# Reading the interface between a minibinder and an ANTAR protein

Let's begin with a lysine. It sits on a helix near the end of our target, an ANTAR domain-containing protein from Streptomyces, where a cluster of the binder's glutamates gathers around it.

Here is the target: MHQSATAYGGQRLLTAAVSAGDAALVAEVLQLRAENDQLSKALSSRAVIDQARGMIMALAPCSSERAWGLLVDVSQHCNVKLRDVAAALVATARGEPLAEQMQRELRHALKRLNSR

And here is the starting minibinder, 93 residues long: SRRERREYFARSLASLLLIALDPDDGEELNDGEVENAARVIRRVARTLPPRLVRRFARGVLRRLDARRRRAGGTTPAVDAIDREARRALAAAR

The two are predicted to dock like this:
Amino acid sequence: MHQSATAYGGQRLLTAAVSAGDAALVAEVLQLRAENDQLSKALSSRAVIDQARGMIMALAPCSSERAWGLLVDVSQHCNVKLRDVAAALVATARGEPLAEQMQRELRHALKRLNSR
Amino acid sequence: SRRERREYFARSLASLLLIALDPDDGEELNDGEVENAARVIRRVARTLPPRLVRRFARGVLRRLDARRRRAGGTTPAVDAIDREARRALAAAR
């Protein structure tokens, strides 16, 4: 709690009223921290498909529906389960390589997403 | 920590960009791809430790060099991404 009135006195009341700029900065810091925590929680607690979808949504950018469509497209072209495509994508953040066919299909799908 | 979470996300974007930039059968990079690449490179440069930024930037440059070899020349799109990657590499010293 930042805006406290502690004692009578016009100066203290005016000081409390003048802290609106500080309240805005605190709100911004809290918002940024909340966004960071939400992102981290989503990466750690979400199903792997949601994580891969979030990566694609941030890159393109695109809607979650388009990101989903991209994952389905890669899954169908590679004949690999959707979850396994997503897991492979998430694992690249840890330095794990993608199979060559999946890399090609992902590149093609990303290019189609970025067309226009 | 918050820093670690931001770094994990930046590493994810870096990995996706490297995949998107892998050479393909001569297809040119479009303006949207250049804009996306520049955005990711700048984010990686300001988020990851210098060693990882240098590794990533060199990975970008290797892929751009491969694209030039396959195409027998360069393009404005490749040159634009090259400039961003070299800027990131220099800043990460």
């Amino acid at each position: 709690m930042h805006q406290s009135a502690t004692a009578y006195g016009g100066q203290r009341l005016l000081t409390a009223a003048v802290s609106a700029g500080d309240a805005a900065l605190v709100a911004e810091v809290l918002q940024l921290r909340a966004e960071n925590d939400q992102l981290s929680k989503a990466l750690s607690s979400r199903a792997v498909i949601d994580q891969a979808r979030g990566m694609i949504m941030a890159l393109a950018p695109c809607s979650s529906e388009r990101a989903w469509g991209l994952l389905v497209d890669v899954s169908q072209h590679c004949n690999v389960k959707l979850r396994d495509v997503a897991a492979a994508l998430v694992a690249t953040a840890r330095g794990e390589p993608l199979a060559e066919q999946m890399q090609r299909e992902l590149r093609h799908a990303l290019k189609r997403l970025n067309s226009r | 920590s918050r820093r670690e979470r931001r770094e994990y996300f930046a590493r994810s974007l870096a990995s996706l960009l490297l995949i998107a930039l892998d050479p393909d059968d001569g297809e040119e990079l479009n303006d949207g791809e250049v804009e996306n690449a520049a955005r990711v490179i700048r984010r990686v440069a300001r988020t990851l430790p210098p060693r990882l930024v240098r590794r990533f930037a060199r990975g970008v440059l290797r892929r751009l060099d491969a694209r030039r070899r396959r195409a027998g020349g360069t393009t404005p799109a490749v040159d634009a991404i090259d400039r961003e990657a070299r800027r990131a590499l220099a800043a990460a010293r």

That lysine is Lys111. Elsewhere in the site, the target's Met55, Ala58 and Leu59 offer a greasy surface to the binder's first helix. Every structure and every effect on binding you will meet is a computer model's judgment, not a measurement. All mutations are in the binder.

## Round 1: D24F and L29S

With D24F and L29S, we get a far poorer predicted binder. Both sit in a loop, where Asp24 hydrogen-bonds to the target's His108 and Leu29 grazes its Lys111. The variant cannot be placed reliably, so we have no new contacts to read, and we keep the starting design.

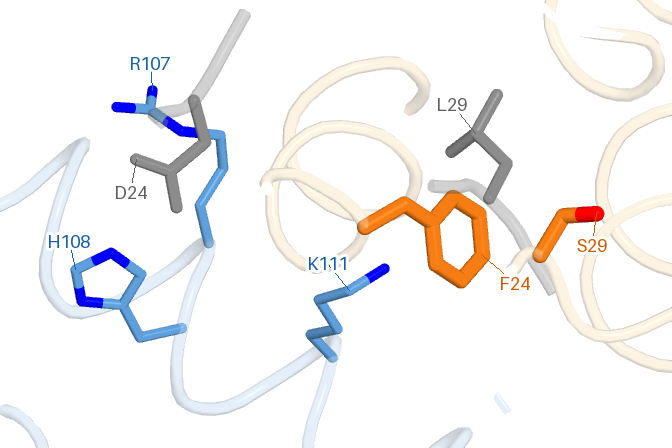
D24F and L29S overlaid on the earlier pose, with old side chains gray, new ones orange and the target's Arg107, His108 and Lys111 blue. Only one of the repeated predictions is pictured each time, with dashes for its possible hydrogen bonds; the description keeps to bonds found in a majority of the models.

## Round 2: Y8R and D22E

Next come Y8R and D22E, and the modelled interface improves. In helix 1, Arg8 only brushes the target's Ala93, which Tyr8 rested against. In the loop, Glu22 still leans on the target's Arg107 but loses Asp22's salt bridge. Neither change explains the gain, though helix 2 picks up contacts with the target's Ala58 and Ala60. Both mutations go forward.

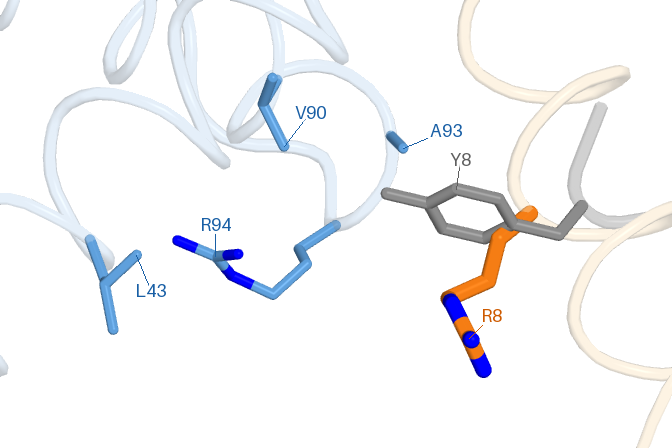
Y8R beside the target's Val90, Ala93 and Arg94.

## Round 3: S15Y

S15Y, in helix 1, makes a far better predicted binder. Ser15 touches the target's Thr92 and hydrogen-bonds to its backbone. Tyr15 lies against the target's Thr92 and Pro97, and hydrogen-bonds to Gln103 and the Leu98 backbone. The ring probably supplies packing while delivering a hydroxyl to partners beyond serine's reach. It joins the running best.

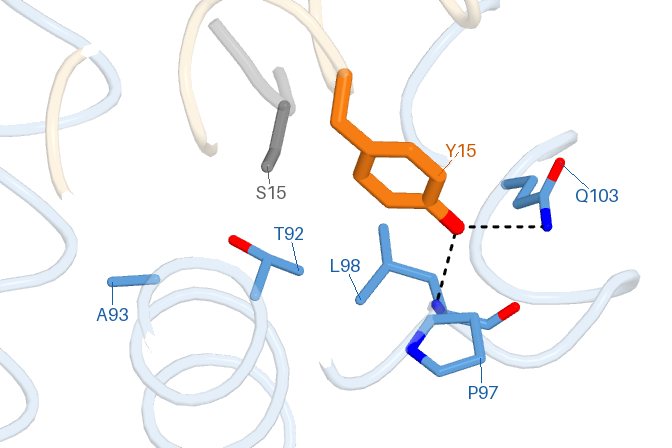
S15Y among the target's Thr92, Pro97, Leu98 and Gln103.

## Round 4: Y15W

Now take Y15W: the modelled interface deteriorates sharply. Trp15 nestles against the target's Thr92, Pro97 and Leu98, but tyrosine's hydrogen bonds are gone. Aromatic bulk alone seems insufficient, and Tyr15 stays.

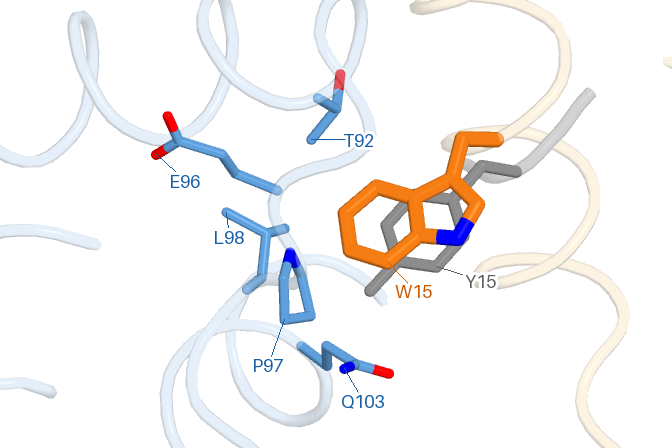
Y15W with the target's Thr92, Pro97, Leu98 and Gln103.

## Round 5: S12I and R39F

Together, S12I and R39F give a much poorer predicted binder. In helix 1, Ile12 trades serine's hydrogen bond to the target's Thr92 for greasy contact with Met55 and Val90. In helix 2, Arg39 rests on the target's Pro61, whereas Phe39 merely skims Ala58. The binder's Tyr15 also loses touch with the target's Pro97. Either mutation could be responsible, and we keep neither.

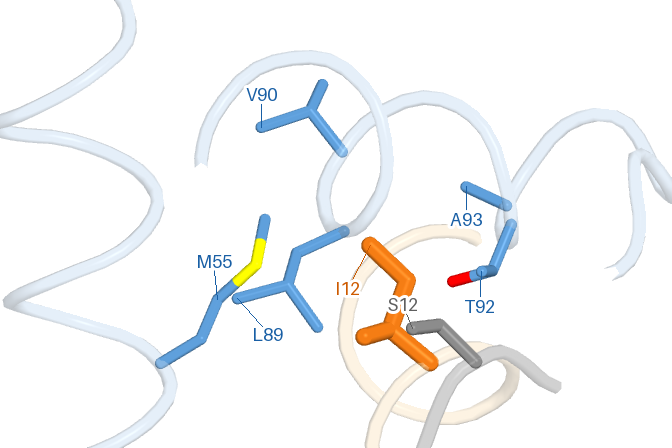
S12I near the target's Met55, Val90, Thr92 and Ala93.

## Round 6: R8H and V40F

Under R8H and V40F, the modelled interface deteriorates greatly. In the running best, Arg8 meets the target's Ala93, and Val40, in helix 2, meets its Leu59. Phenylalanine may crowd that spot, but without a dependable pose this is conjecture. Both are dropped.

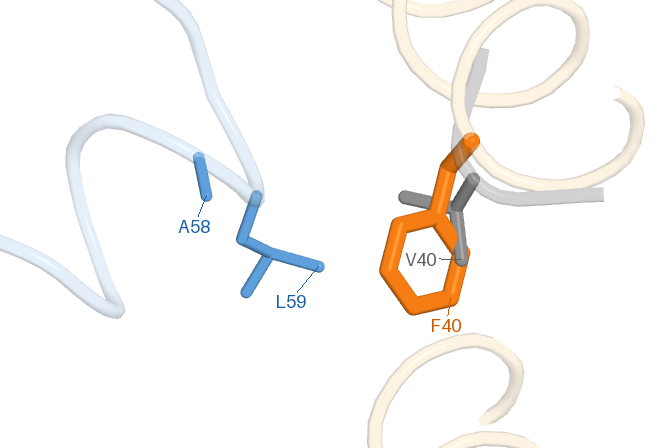
V40F overlaid on the earlier pose, by the target's Ala58 and Leu59.

## Round 7: Y15R and I19V

Pairing Y15R with I19V yields a far poorer predicted binder. Arg15 bonds to the target's Thr92 backbone, as serine did, giving up tyrosine's bonds to Leu98 and Gln103. A helical turn along, Val19 keeps isoleucine's contact with the target's Gln103 and adds Leu98 and Arg107. Losing tyrosine is the likelier cause, and the running best stands.

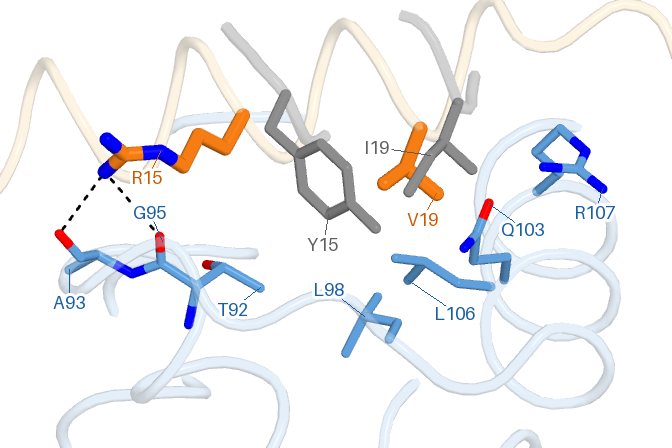
Y15R and I19V with the target's Thr92, Leu98, Gln103 and Arg107.

## Round 8: E33D

E33D leaves the modelled interface about as good as before. The shorter acid in helix 2 preserves the salt bridge to the target's Lys111, and hydrogen-bonds to its Asn114 instead of resting against it. Either length apparently serves, and we continue with Glu33.

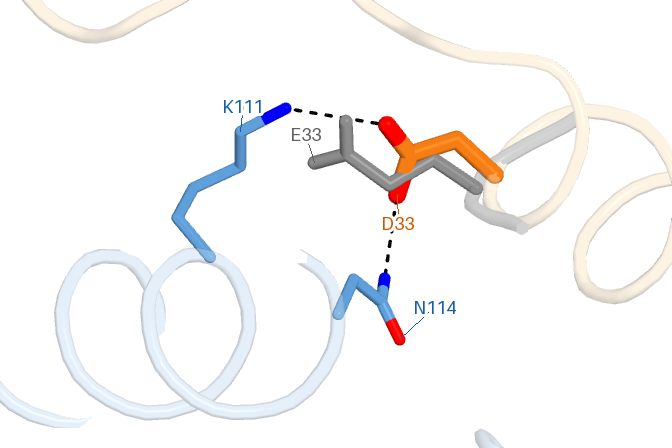
E33D facing the target's Lys111 and Asn114.

## Round 9: R11L and G32R

With R11L and G32R, we get a better predicted binder. Position 11, in helix 1, has no lasting target contact before or after. In helix 2, Arg32 reaches the target's Asn114 where glycine had no steady partner, though it also nears the like-charged Arg66. The added packing may help, as may replacing a flexible glycine in a helix, but we cannot divide the credit. Both enter the running best.

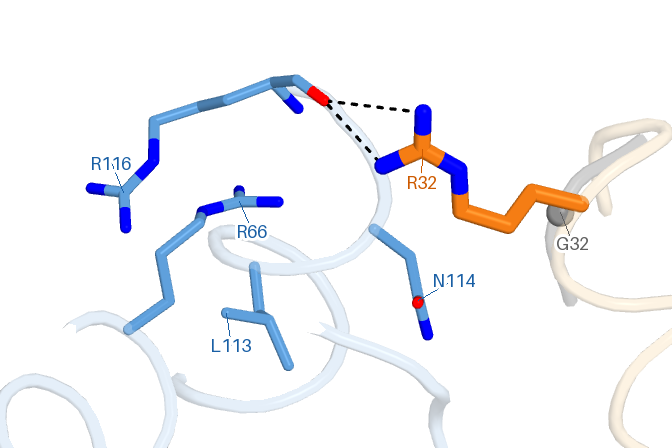
G32R near the target's Arg66 and Asn114.

## Round 10: R8Y and L29Q

After R8Y and L29Q, the modelled interface deteriorates severely, leaving no trustworthy pose. Beforehand, Arg8 touches the target's Ala93 and Leu29 scarcely reaches its Lys111. The starting design accommodates Tyr8, so suspicion falls on losing Leu29, which might support the binder's loop. Neither mutation is kept.

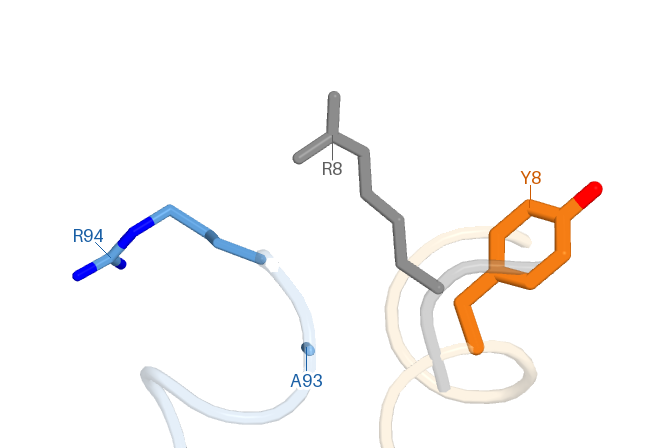
R8Y beside the target's Ala93 and Arg94.

## Round 11: Y15Q and R32N

Y15Q plus R32N is a poorer predicted binder. Gln15 falls back on the target's Thr92, losing Pro97, Leu98 and Gln103. Asn32 swaps arginine's packing on the target's Asn114 for a hydrogen bond to its backbone. This fits a preference for Tyr15, although both mutations may contribute, and we set them aside.

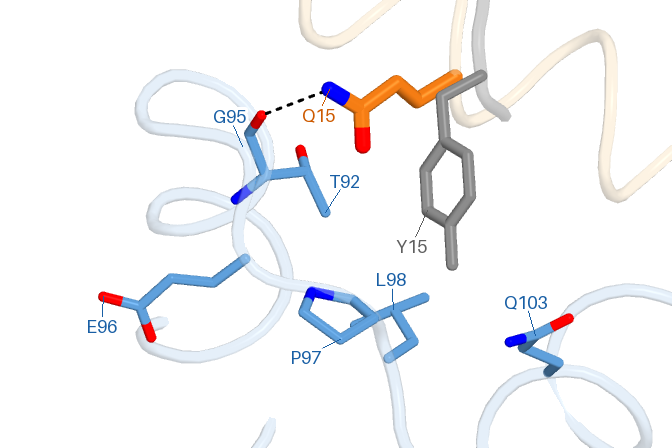
Y15Q among the target's Thr92, Pro97, Leu98 and Gln103.

## Round 12: D25N and R43L

Try D25N with R43L, and the modelled interface holds roughly level. In the loop, Asn25 gains a glancing touch on the target's His108, while in helix 2, Leu43 loses arginine's faint contact with the target's Ala58. Both positions look peripheral, and the running best is unchanged.

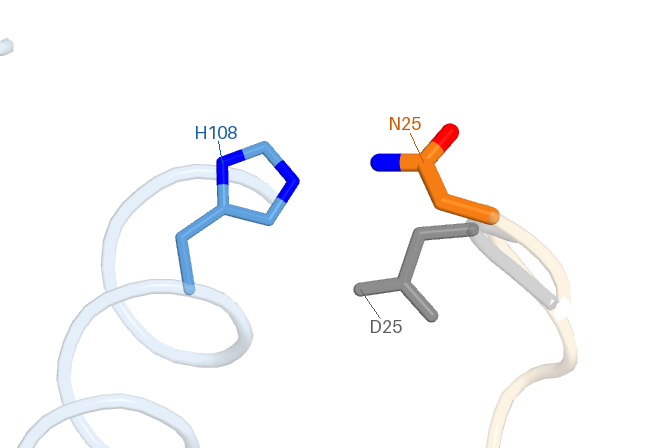
D25N next to the target's His108.

## Round 13: I19D and N36M

I19D and N36M produce a much poorer predicted binder, with no reliable placement. Ile19 ordinarily rests on the target's Gln103, and Asn36, in helix 2, hydrogen-bonds to its Asn114. Burying a charge or removing that polar partner could each be costly. We discard the pair.

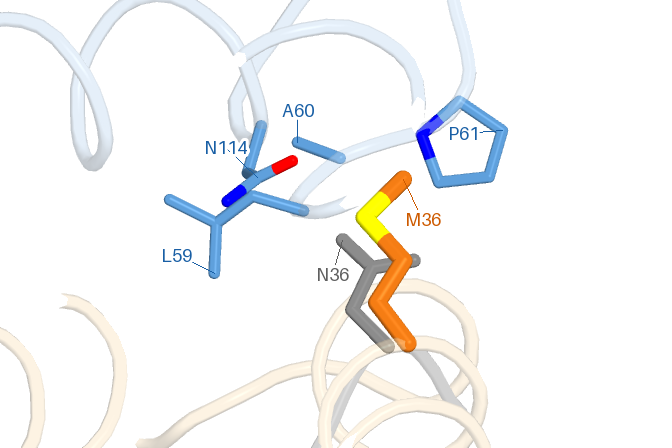
N36M overlaid on the earlier pose, near the target's Ala60, Pro61 and Asn114.

## Round 14: L13G and I19L

With L13G and I19L, the modelled interface deteriorates steeply, and the pose is uncertain. In helix 1, Leu13 covers the target's Ala58 and Leu59, and Ile19 meets its Gln103. Glycine would strip that cover and may loosen the helix, though we cannot clear I19L. Neither goes forward.

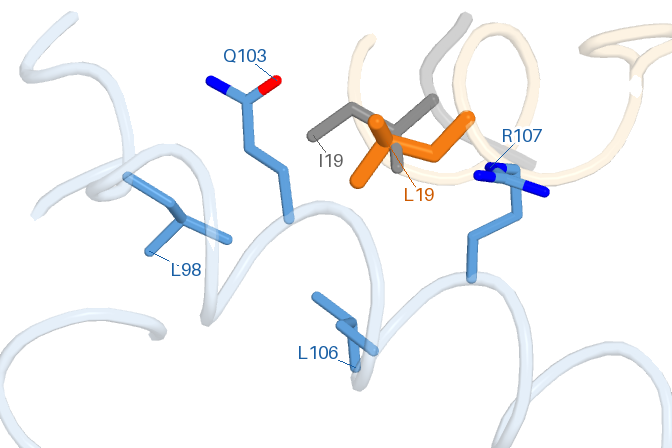
I19L with the target's Leu98, Gln103, Leu106 and Arg107.

## Round 15: F9G and D24E

F9G and D24E make a comparable predicted binder. In helix 1, Gly9 gives up phenylalanine's contact with the target's Met55 and Ala58. Glu24 keeps the loop's salt bridge to the target's Arg107 and adds a hydrogen bond to His108. Loss and gain may cancel, or both may be minor. We retain Phe9 and Asp24.

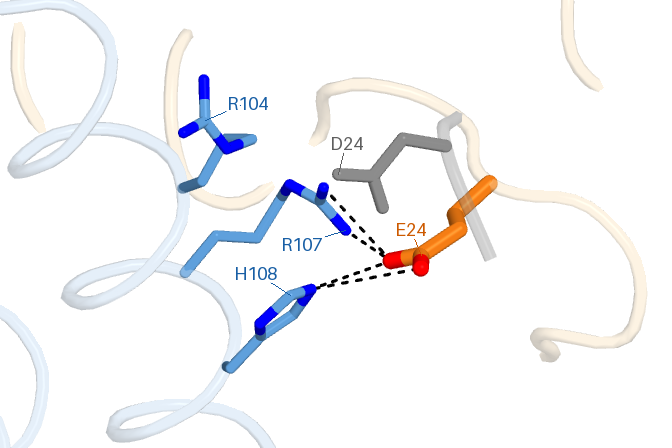
D24E beside the target's Arg107 and His108.

## Round 16: Y15W and L16Y

Combine Y15W with L16Y, and the result is a far poorer predicted binder, without a credible pose. Tryptophan has already failed to reproduce Tyr15's hydrogen bonds. Leu16 sits against the target's Leu59 and Leu89, where tyrosine might be too large, but its separate effect is unknown. Both are left behind.

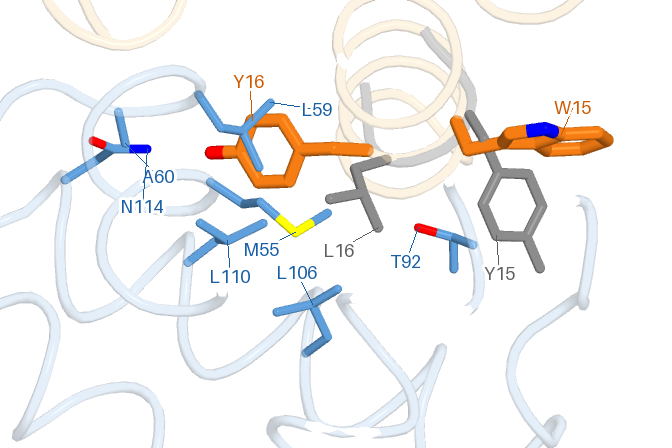
Y15W and L16Y overlaid on the earlier pose, with the target's Met55, Leu59 and Thr92.

## What the target asks of a binder

The best design overall comes from round 9. Carrying Y8R, R11L, S15Y, D22E and G32R, it is a far better predicted binder than the start.

Its sequence is: SRRERRERFALSLAYLLLIALEPDDGEELNDREVENAARVIRRVARTLPPRLVRRFARGVLRRLDARRRRAGGTTPAVDAIDREARRALAAAR

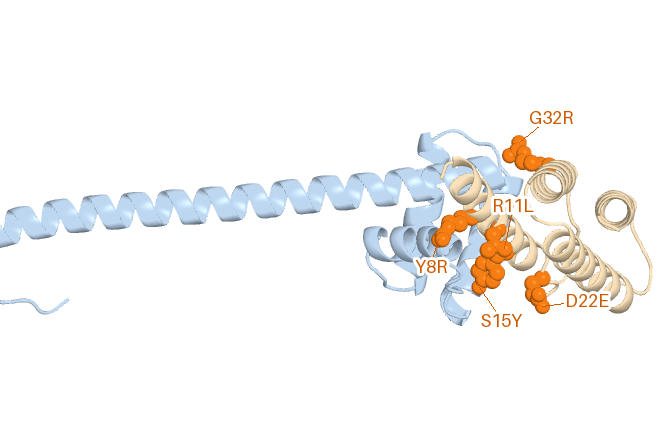
The final complex, with the target pale blue, the binder pale orange and side chains that differ from the start as orange spheres.

So what should you take home? Most clearly, the predictions favor tyrosine at binder position 15, packing against the target's Thr92 and Pro97 while bonding to Leu98 and Gln103. On evidence from paired mutations, they also favor aliphatic side chains at 13, 16 and 40 around the target's Leu59, another at 19, and small polar ones at 12 and 36. Acids at binder positions 22, 24 and 33 suit the target's Arg107 and Lys111, with some freedom in length.

The predictions argue against replacing Tyr15 and, less certainly, against extra bulk at binder positions 12 or 40, glycine at 13, an acid at 19, or a polar substitute for Leu29.